# Shaping a minibinder against a YCII-related domain

The site on this target, a YCII-related domain-containing protein from Propionimicrobium, poses a mixed chemical problem. Its strands present tyrosine rings and backbone groups open to hydrogen bonding, while glutamates lie among and beside them. A binder has to cover the rings without stranding polar groups away from water. Every structure and outcome here reflects a computed view of the interface, not a lab result.

Target sequence: MKYYAVEYTYRSDADVAATRPAHRKYLASLRDQGKLLGGGPLIDAAASALIIFKASDEKDCEEMIGKDPMQTEGVMEYYSITEWNPVTRDFDVES

Starting binder, 83 residues: SKAKEIIKLVKKFLPAPKKDKIAIFDEVVEAVKNASDEEVKKALDELEKKFKMKASENYQAFKKAVKKIKKGKSFDEFYKRIQ

In silico complex, binder last:
Amino acid sequence: MKYYAVEYTYRSDADVAATRPAHRKYLASLRDQGKLLGGGPLIDAAASALIIFKASDEKDCEEMIGKDPMQTEGVMEYYSITEWNPVTRDFDVES
Amino acid sequence: SKAKEIIKLVKKFLPAPKKDKIAIFDEVVEAVKNASDEEVKKALDELEKKFKMKASENYQAFKKAVKKIKKGKSFDEFYKRIQ
């Protein structure tokens, strides 16, 4: 199994907020299957997100992206996949 | 390189708000005119392969406009699209 850093870049005319609940449910299901290390929006001028998938190869990762509501509902302008070496696995999450 | 410049500008252009698209596209036109056909092709190939832009309808319309720029043909219809 490998890790992939995926950056989504959303269309500026898309209603990302309308798709976000379904997207979060999908990510939660991947996490429950051990296929997600983390994910969330990037804080910048363009609407974007970073998601870390655990996948057997890039094709497997691309199939998981293809099932994401952000992709199936046409919110995505483009995305990139980069294999990532996770030297630290846990994030310090405070609620 | 001129291919890297084109890649950077296209990545900025596609998701940009409507109010910014014309100004960024004007930069793209200048960069494309100043690049060889080979460097333009290299940039478009990388955008499609690494940044998965081939499935984007906005990218496909943009790509048609770039081909017209290189052929010296009118691309005014593309400006109407991005207004």

At the start, binder K11, L14, P15, F51 and M53 surround target Y78. Binder S56 and N58 hydrogen-bond to target E77, and binder K52 pairs with target E58 and E62. Swaps always refer to the binder, and target residues are marked as such.

## 1. F51A and M53Q

With F51A and M53Q in place, predicted binding falls sharply. F51, in helix 3, rests against target Y78 and S80, and loop residue M53 meets the same tyrosine. The mutant has no reliably modelled position on the target. Lost hydrophobic cover is a plausible cause, though the swaps cannot be separated. The starting sequence remains the working design.

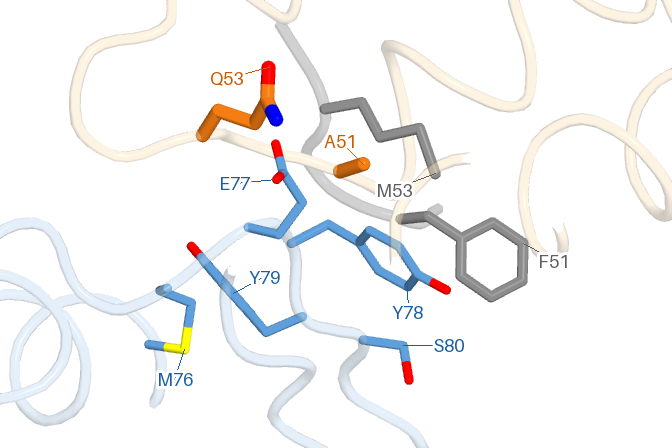
F51A and M53Q laid onto the earlier pose near target Y78 and S80, with old side chains gray, new ones orange and target residues blue. The close-ups each come from a single predicted structure, whose polar contacts are dashed; the text follows the consensus of the predictions, so the two can differ.

## 2. F51Y and F62L

Engineered into the working design, F51Y and F62L tighten predicted binding. Y51 keeps the contact with target S80 and forms a backbone-to-backbone hydrogen bond with target Y79, while positions 51 and 15 stop leaning on target Y78. Position 62, in helix 4, makes no lasting target contact before or after. The new bond may explain the gain, but either swap could bring it about. Both are carried forward.

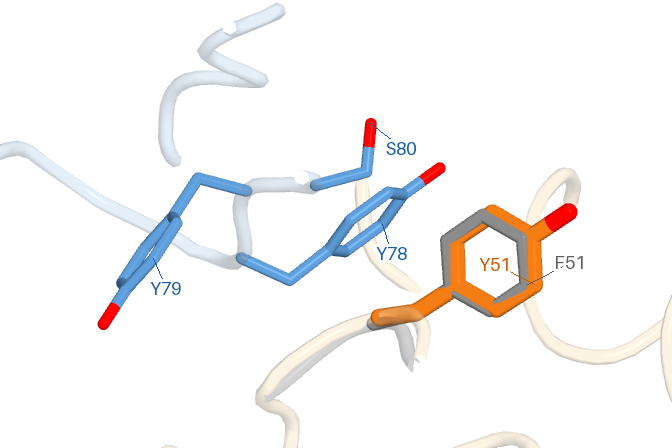
F51Y beside target Y78, Y79 and S80.

## 3. M53K and N58D

Next to the working design, the M53K and N58D mutant is predicted to bind far worse. No dependable complex emerges, so the old contacts are the only guide. Lysine would bring a charge to where methionine covers target Y78, and aspartate would face target E77 with a like charge. Either could be costly.

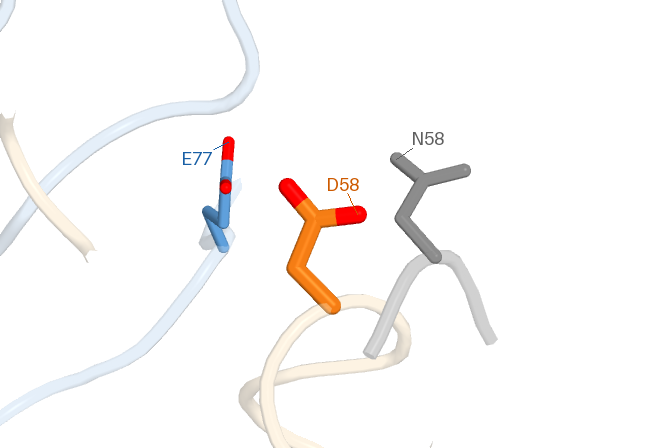
N58D beside target E77.

## 4. L14K and P15F

Benchmarked against the working design, the L14K and P15F mutant ranks far lower for predicted binding. L14, in helix 1, lies against target E77 and Y78, and P15 in the following loop sits on target T9. The mutant's placement is uncertain. It may miss leucine's nonpolar surface, proline's compact and rigid ring, or both.

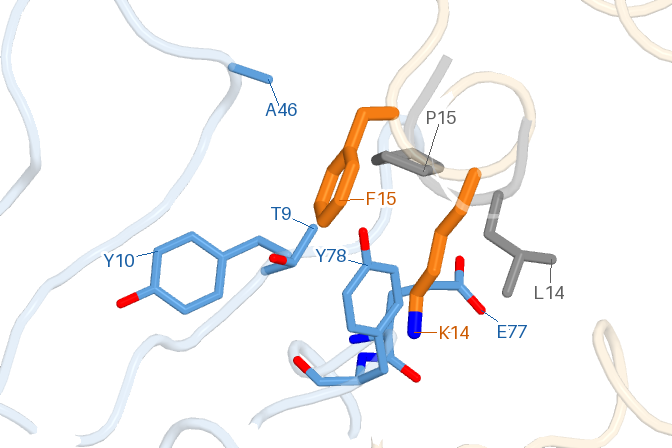
L14K and P15F laid onto the earlier pose near target T9, E77 and Y78.

## 5. Y51F and K52A

Y51F with K52A is expected to leave the binder holding the target about as tightly. F51 retains the backbone bond to target Y79 and the contact with target S80, so neither requires the tyrosine hydroxyl. A52 still touches target Y79 but loses the salt bridges to target E58 and E62. Lysine's bridges may be worth little, or the swaps may offset each other. The working design keeps Y51 and K52.

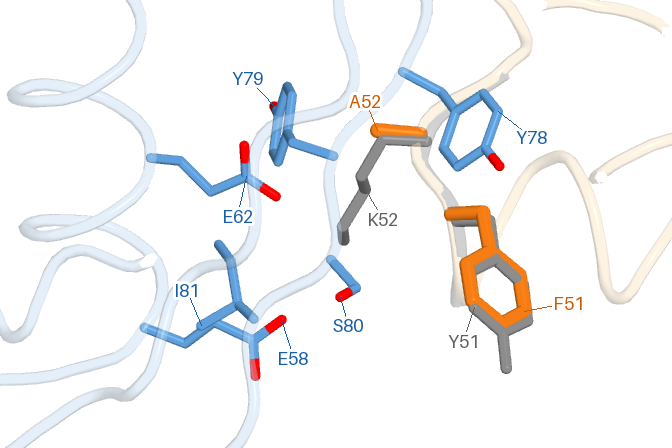
Y51F and K52A near target E58, E62, Y79 and S80.

## 6. M53W

With M53W in place, modelled binding drops steeply. Methionine's contact with target Y78 gives way to a complex that cannot be placed with confidence. Tryptophan is also hydrophobic, which suggests that this spot needs a slim, flexible chain and cannot fit a broad ring.

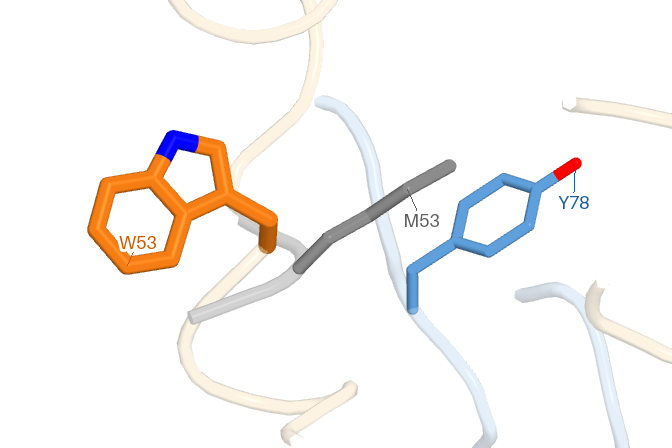
M53W beside target Y78.

## 7. K52R

Introduced into the working design, K52R tightens predicted binding. This loop residue keeps its salt bridges to the target's helical E58 and E62 and its contact with target Y79, and now reaches target I81 too. Arginine's longer side chain and flat guanidinium group probably help it engage the acids while lying along the strand. R52 is carried forward.

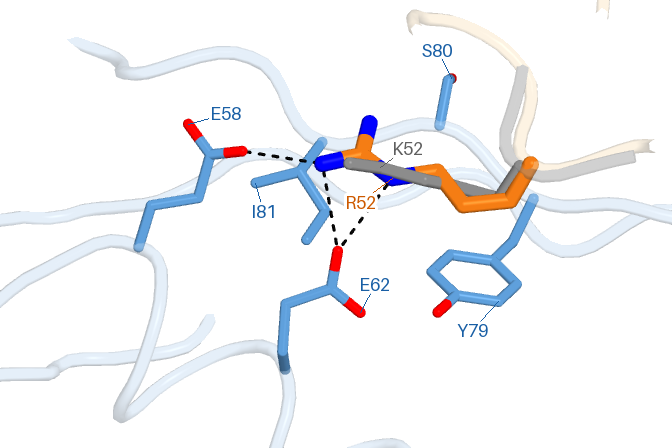
K52R among target E58, E62, Y79 and I81.

## 8. N58Y

Compared with the working design, the N58Y mutant is predicted to bind much worse. N58, in helix 4, hydrogen-bonds to target E77, which tyrosine only grazes. The bonds from S56 to target E77 and from Y51 to target Y79 also vanish. P15 leaves target A46, its partner in the working design, for target S12 and E77. The bulky ring seems to shift the wider interface.

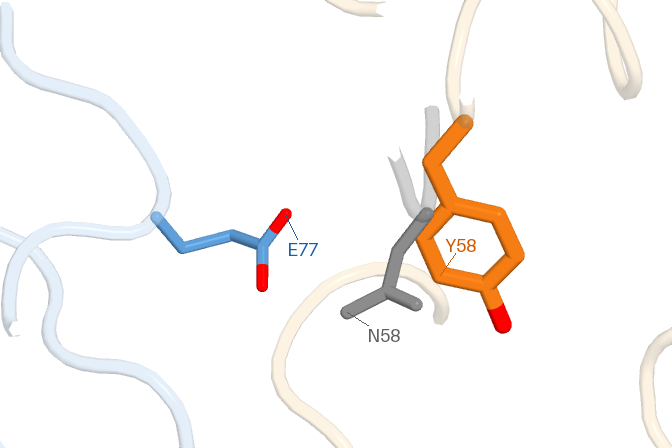
N58Y beside target E77.

## 9. L14F and R52K

Set against the working design, the L14F and R52K mutant ranks far lower for computed binding. F14 keeps target E77 but loses target Y78, and K52 keeps the salt bridges but loses target I81. P15 also leaves target A46, and A16 loses its backbone hydrogen bond to target S12. Undoing the arginine gain probably explains part of the drop, and phenylalanine may displace the neighbouring loop.

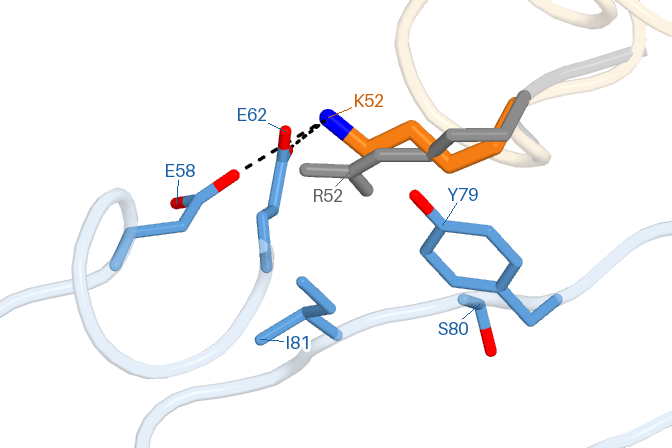
R52K near target E58, E62, Y79 and I81.

## 10. N58D

N58D alone is expected to leave the binder holding the target far less tightly. Aspartate is close to asparagine in size, but it puts a negative charge where a hydrogen-bond donor faced target E77. The S56 and Y51 hydrogen bonds disappear and P15 shifts, as with N58Y. Repulsion is the likely cause, and it could also have contributed in mutant 3.

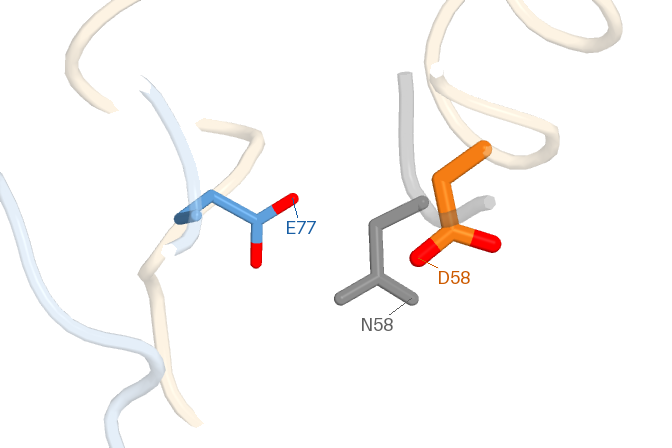
N58D facing target E77.

## 11. K11Y and R52S

With K11Y and R52S in place, predicted binding falls a long way. K11, in helix 1, lies against target Y78 and shares a backbone hydrogen bond with it. The mutant yields no trustworthy arrangement. Tyrosine may fit poorly at position 11, and serine is probably too short to replace arginine's contacts.

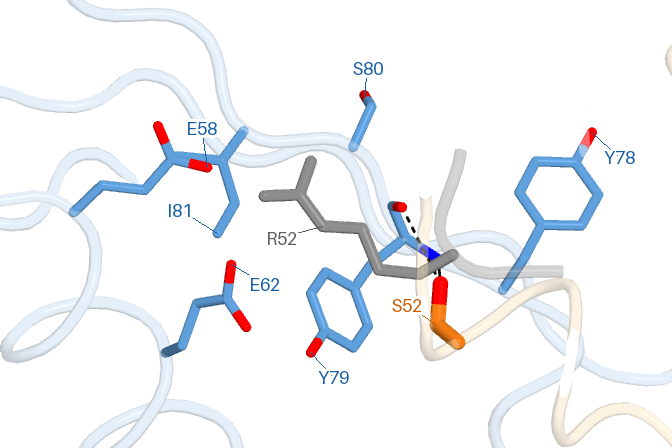
R52S near target E58, E62, Y79 and I81.

## 12. M53H

Built into the working design, M53H greatly loosens modelled binding. The binder's position again becomes uncertain. Histidine is smaller than tryptophan but still rigid, and more polar, which supports the idea that target Y78 is best covered here by a pliable, nonpolar chain.

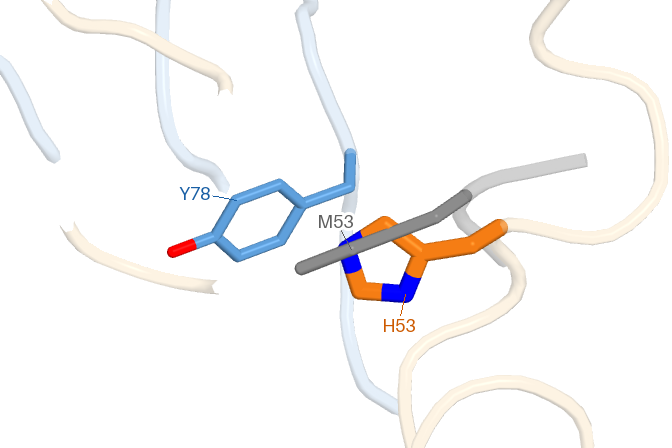
M53H beside target Y78.

## 13. P15V and Y51H

Next to the working design, the P15V and Y51H mutant is predicted to bind far worse. Proline sits against target T9 and A46, whereas valine only brushes target T9, S12 and Y78. H51 keeps the backbone bond to target Y79 but loses target S80, and K11 loses its hydrogen bond to target Y78. The bond at position 51 appears insufficient once the surrounding contacts loosen.

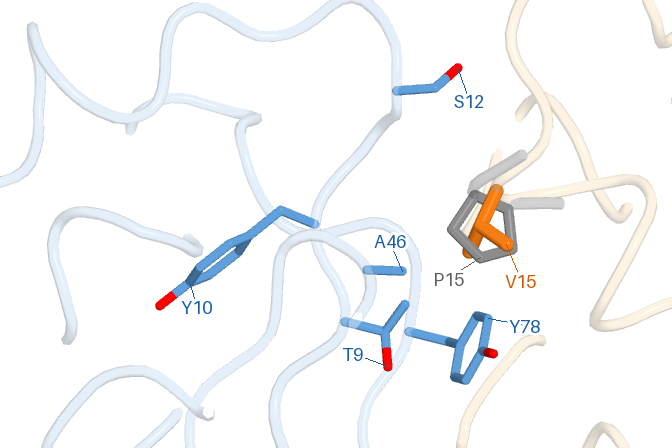
P15V near target T9, S12, A46 and Y78.

## 14. K21Q and S56T

Benchmarked against the working design, the K21Q and S56T mutant ranks much lower for predicted binding. Position 21, in helix 2, loses only a glancing contact with target S12. Loop position 56 loses its hydrogen bond to target E77, N58 no longer nestles against that glutamate, and Y51 loses its bond to target Y79. Threonine's extra methyl may disturb the geometry, although K21Q cannot be excluded.

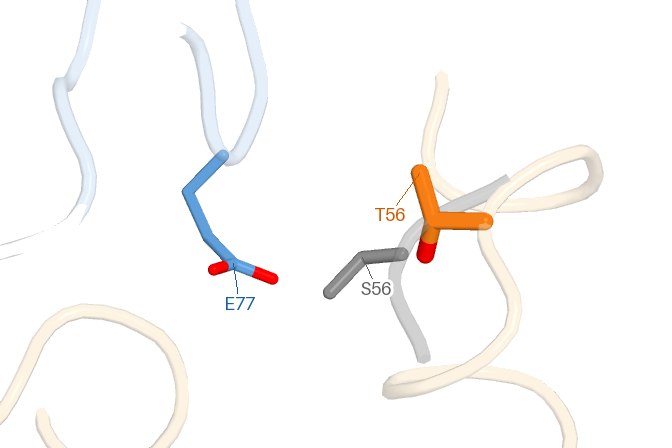
S56T beside target E77.

## 15. A16T and Y51R

A16T with Y51R is expected to leave binding much weaker. In the working design, A16 has a backbone hydrogen bond to target S12 and Y51 lies on target S80. The mutant has no well-defined bound position. Threonine's branching might strain the loop, or arginine might be a poor stand-in for the ring.

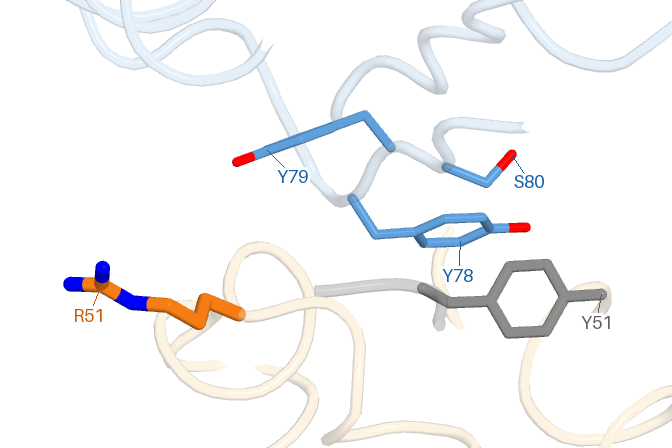
Y51R laid onto the earlier pose near target Y78, Y79 and S80.

## 16. K11I and P15W

With K11I and P15W in place, computed binding falls heavily. The modelled complex is too uncertain to show new contacts. Tryptophan may overfill proline's place by target T9 and A46, and branched isoleucine may not follow target Y78 as lysine does.

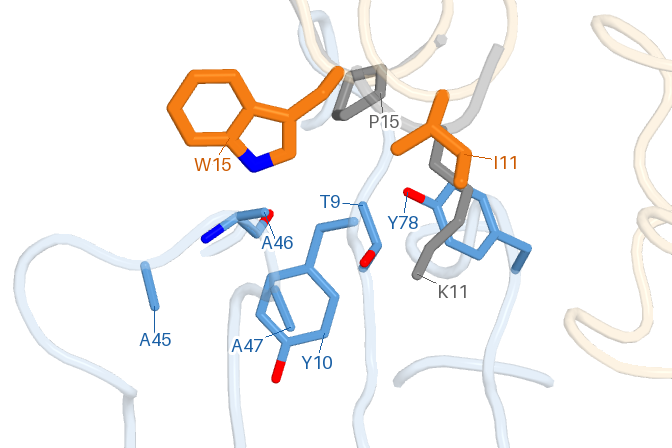
K11I and P15W laid onto the earlier pose near target T9, A46 and Y78.

## 17. R52M

Engineered into the working design, R52M greatly loosens predicted binding. Methionine still contacts target Y79 and I81 but cannot form salt bridges with target E58 and E62. Y51 also loses its backbone bond, and P15 and N58 lose packing. Arginine's advantage seems to lie in combining charge with reach. Charge alone is an incomplete explanation, since mutant 5 loses lysine's bridges with little change.

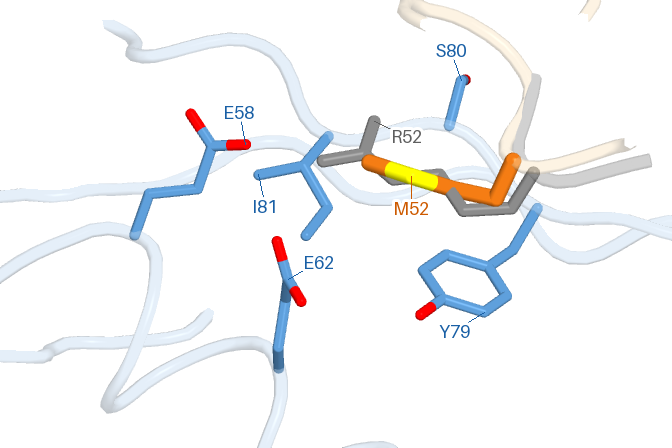
R52M among target E58, E62, Y79 and I81.

## What this target wants

The best design is mutant 7, which carries F51Y, K52R and F62L. Its predicted binding is far better than the starting binder's, and its interface is modelled with confidence.

Final binder: SKAKEIIKLVKKFLPAPKKDKIAIFDEVVEAVKNASDEEVKKALDELEKKYRMKASENYQALKKAVKKIKKGKSFDEFYKRIQ

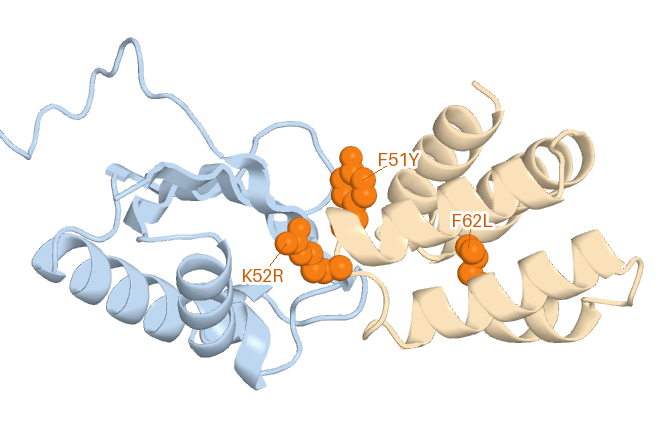
The final complex, with the target pale blue, the binder pale orange and the F51Y, K52R and F62L side chains as orange spheres.

Along the target's strand, the predictions favor tyrosine or phenylalanine at binder position 51, resting on target S80 with its backbone bonded to target Y79. At 52 they favor arginine, which joins target E58 and E62 while reaching target I81. L62 accompanies a gain, but its own contribution is unresolved.

Around target Y78, they favor flexible, nonpolar M53, and at target E77 the small, neutral donor N58. They also favor keeping K11 and L14 on target Y78, compact P15 and A16 in the loop, and S56 bonded to target E77, though this evidence comes only from paired swaps.

The clearest things to avoid, by prediction, are tryptophan or histidine at 53, an acid or a bulky ring at 58, and trading arginine for methionine at 52.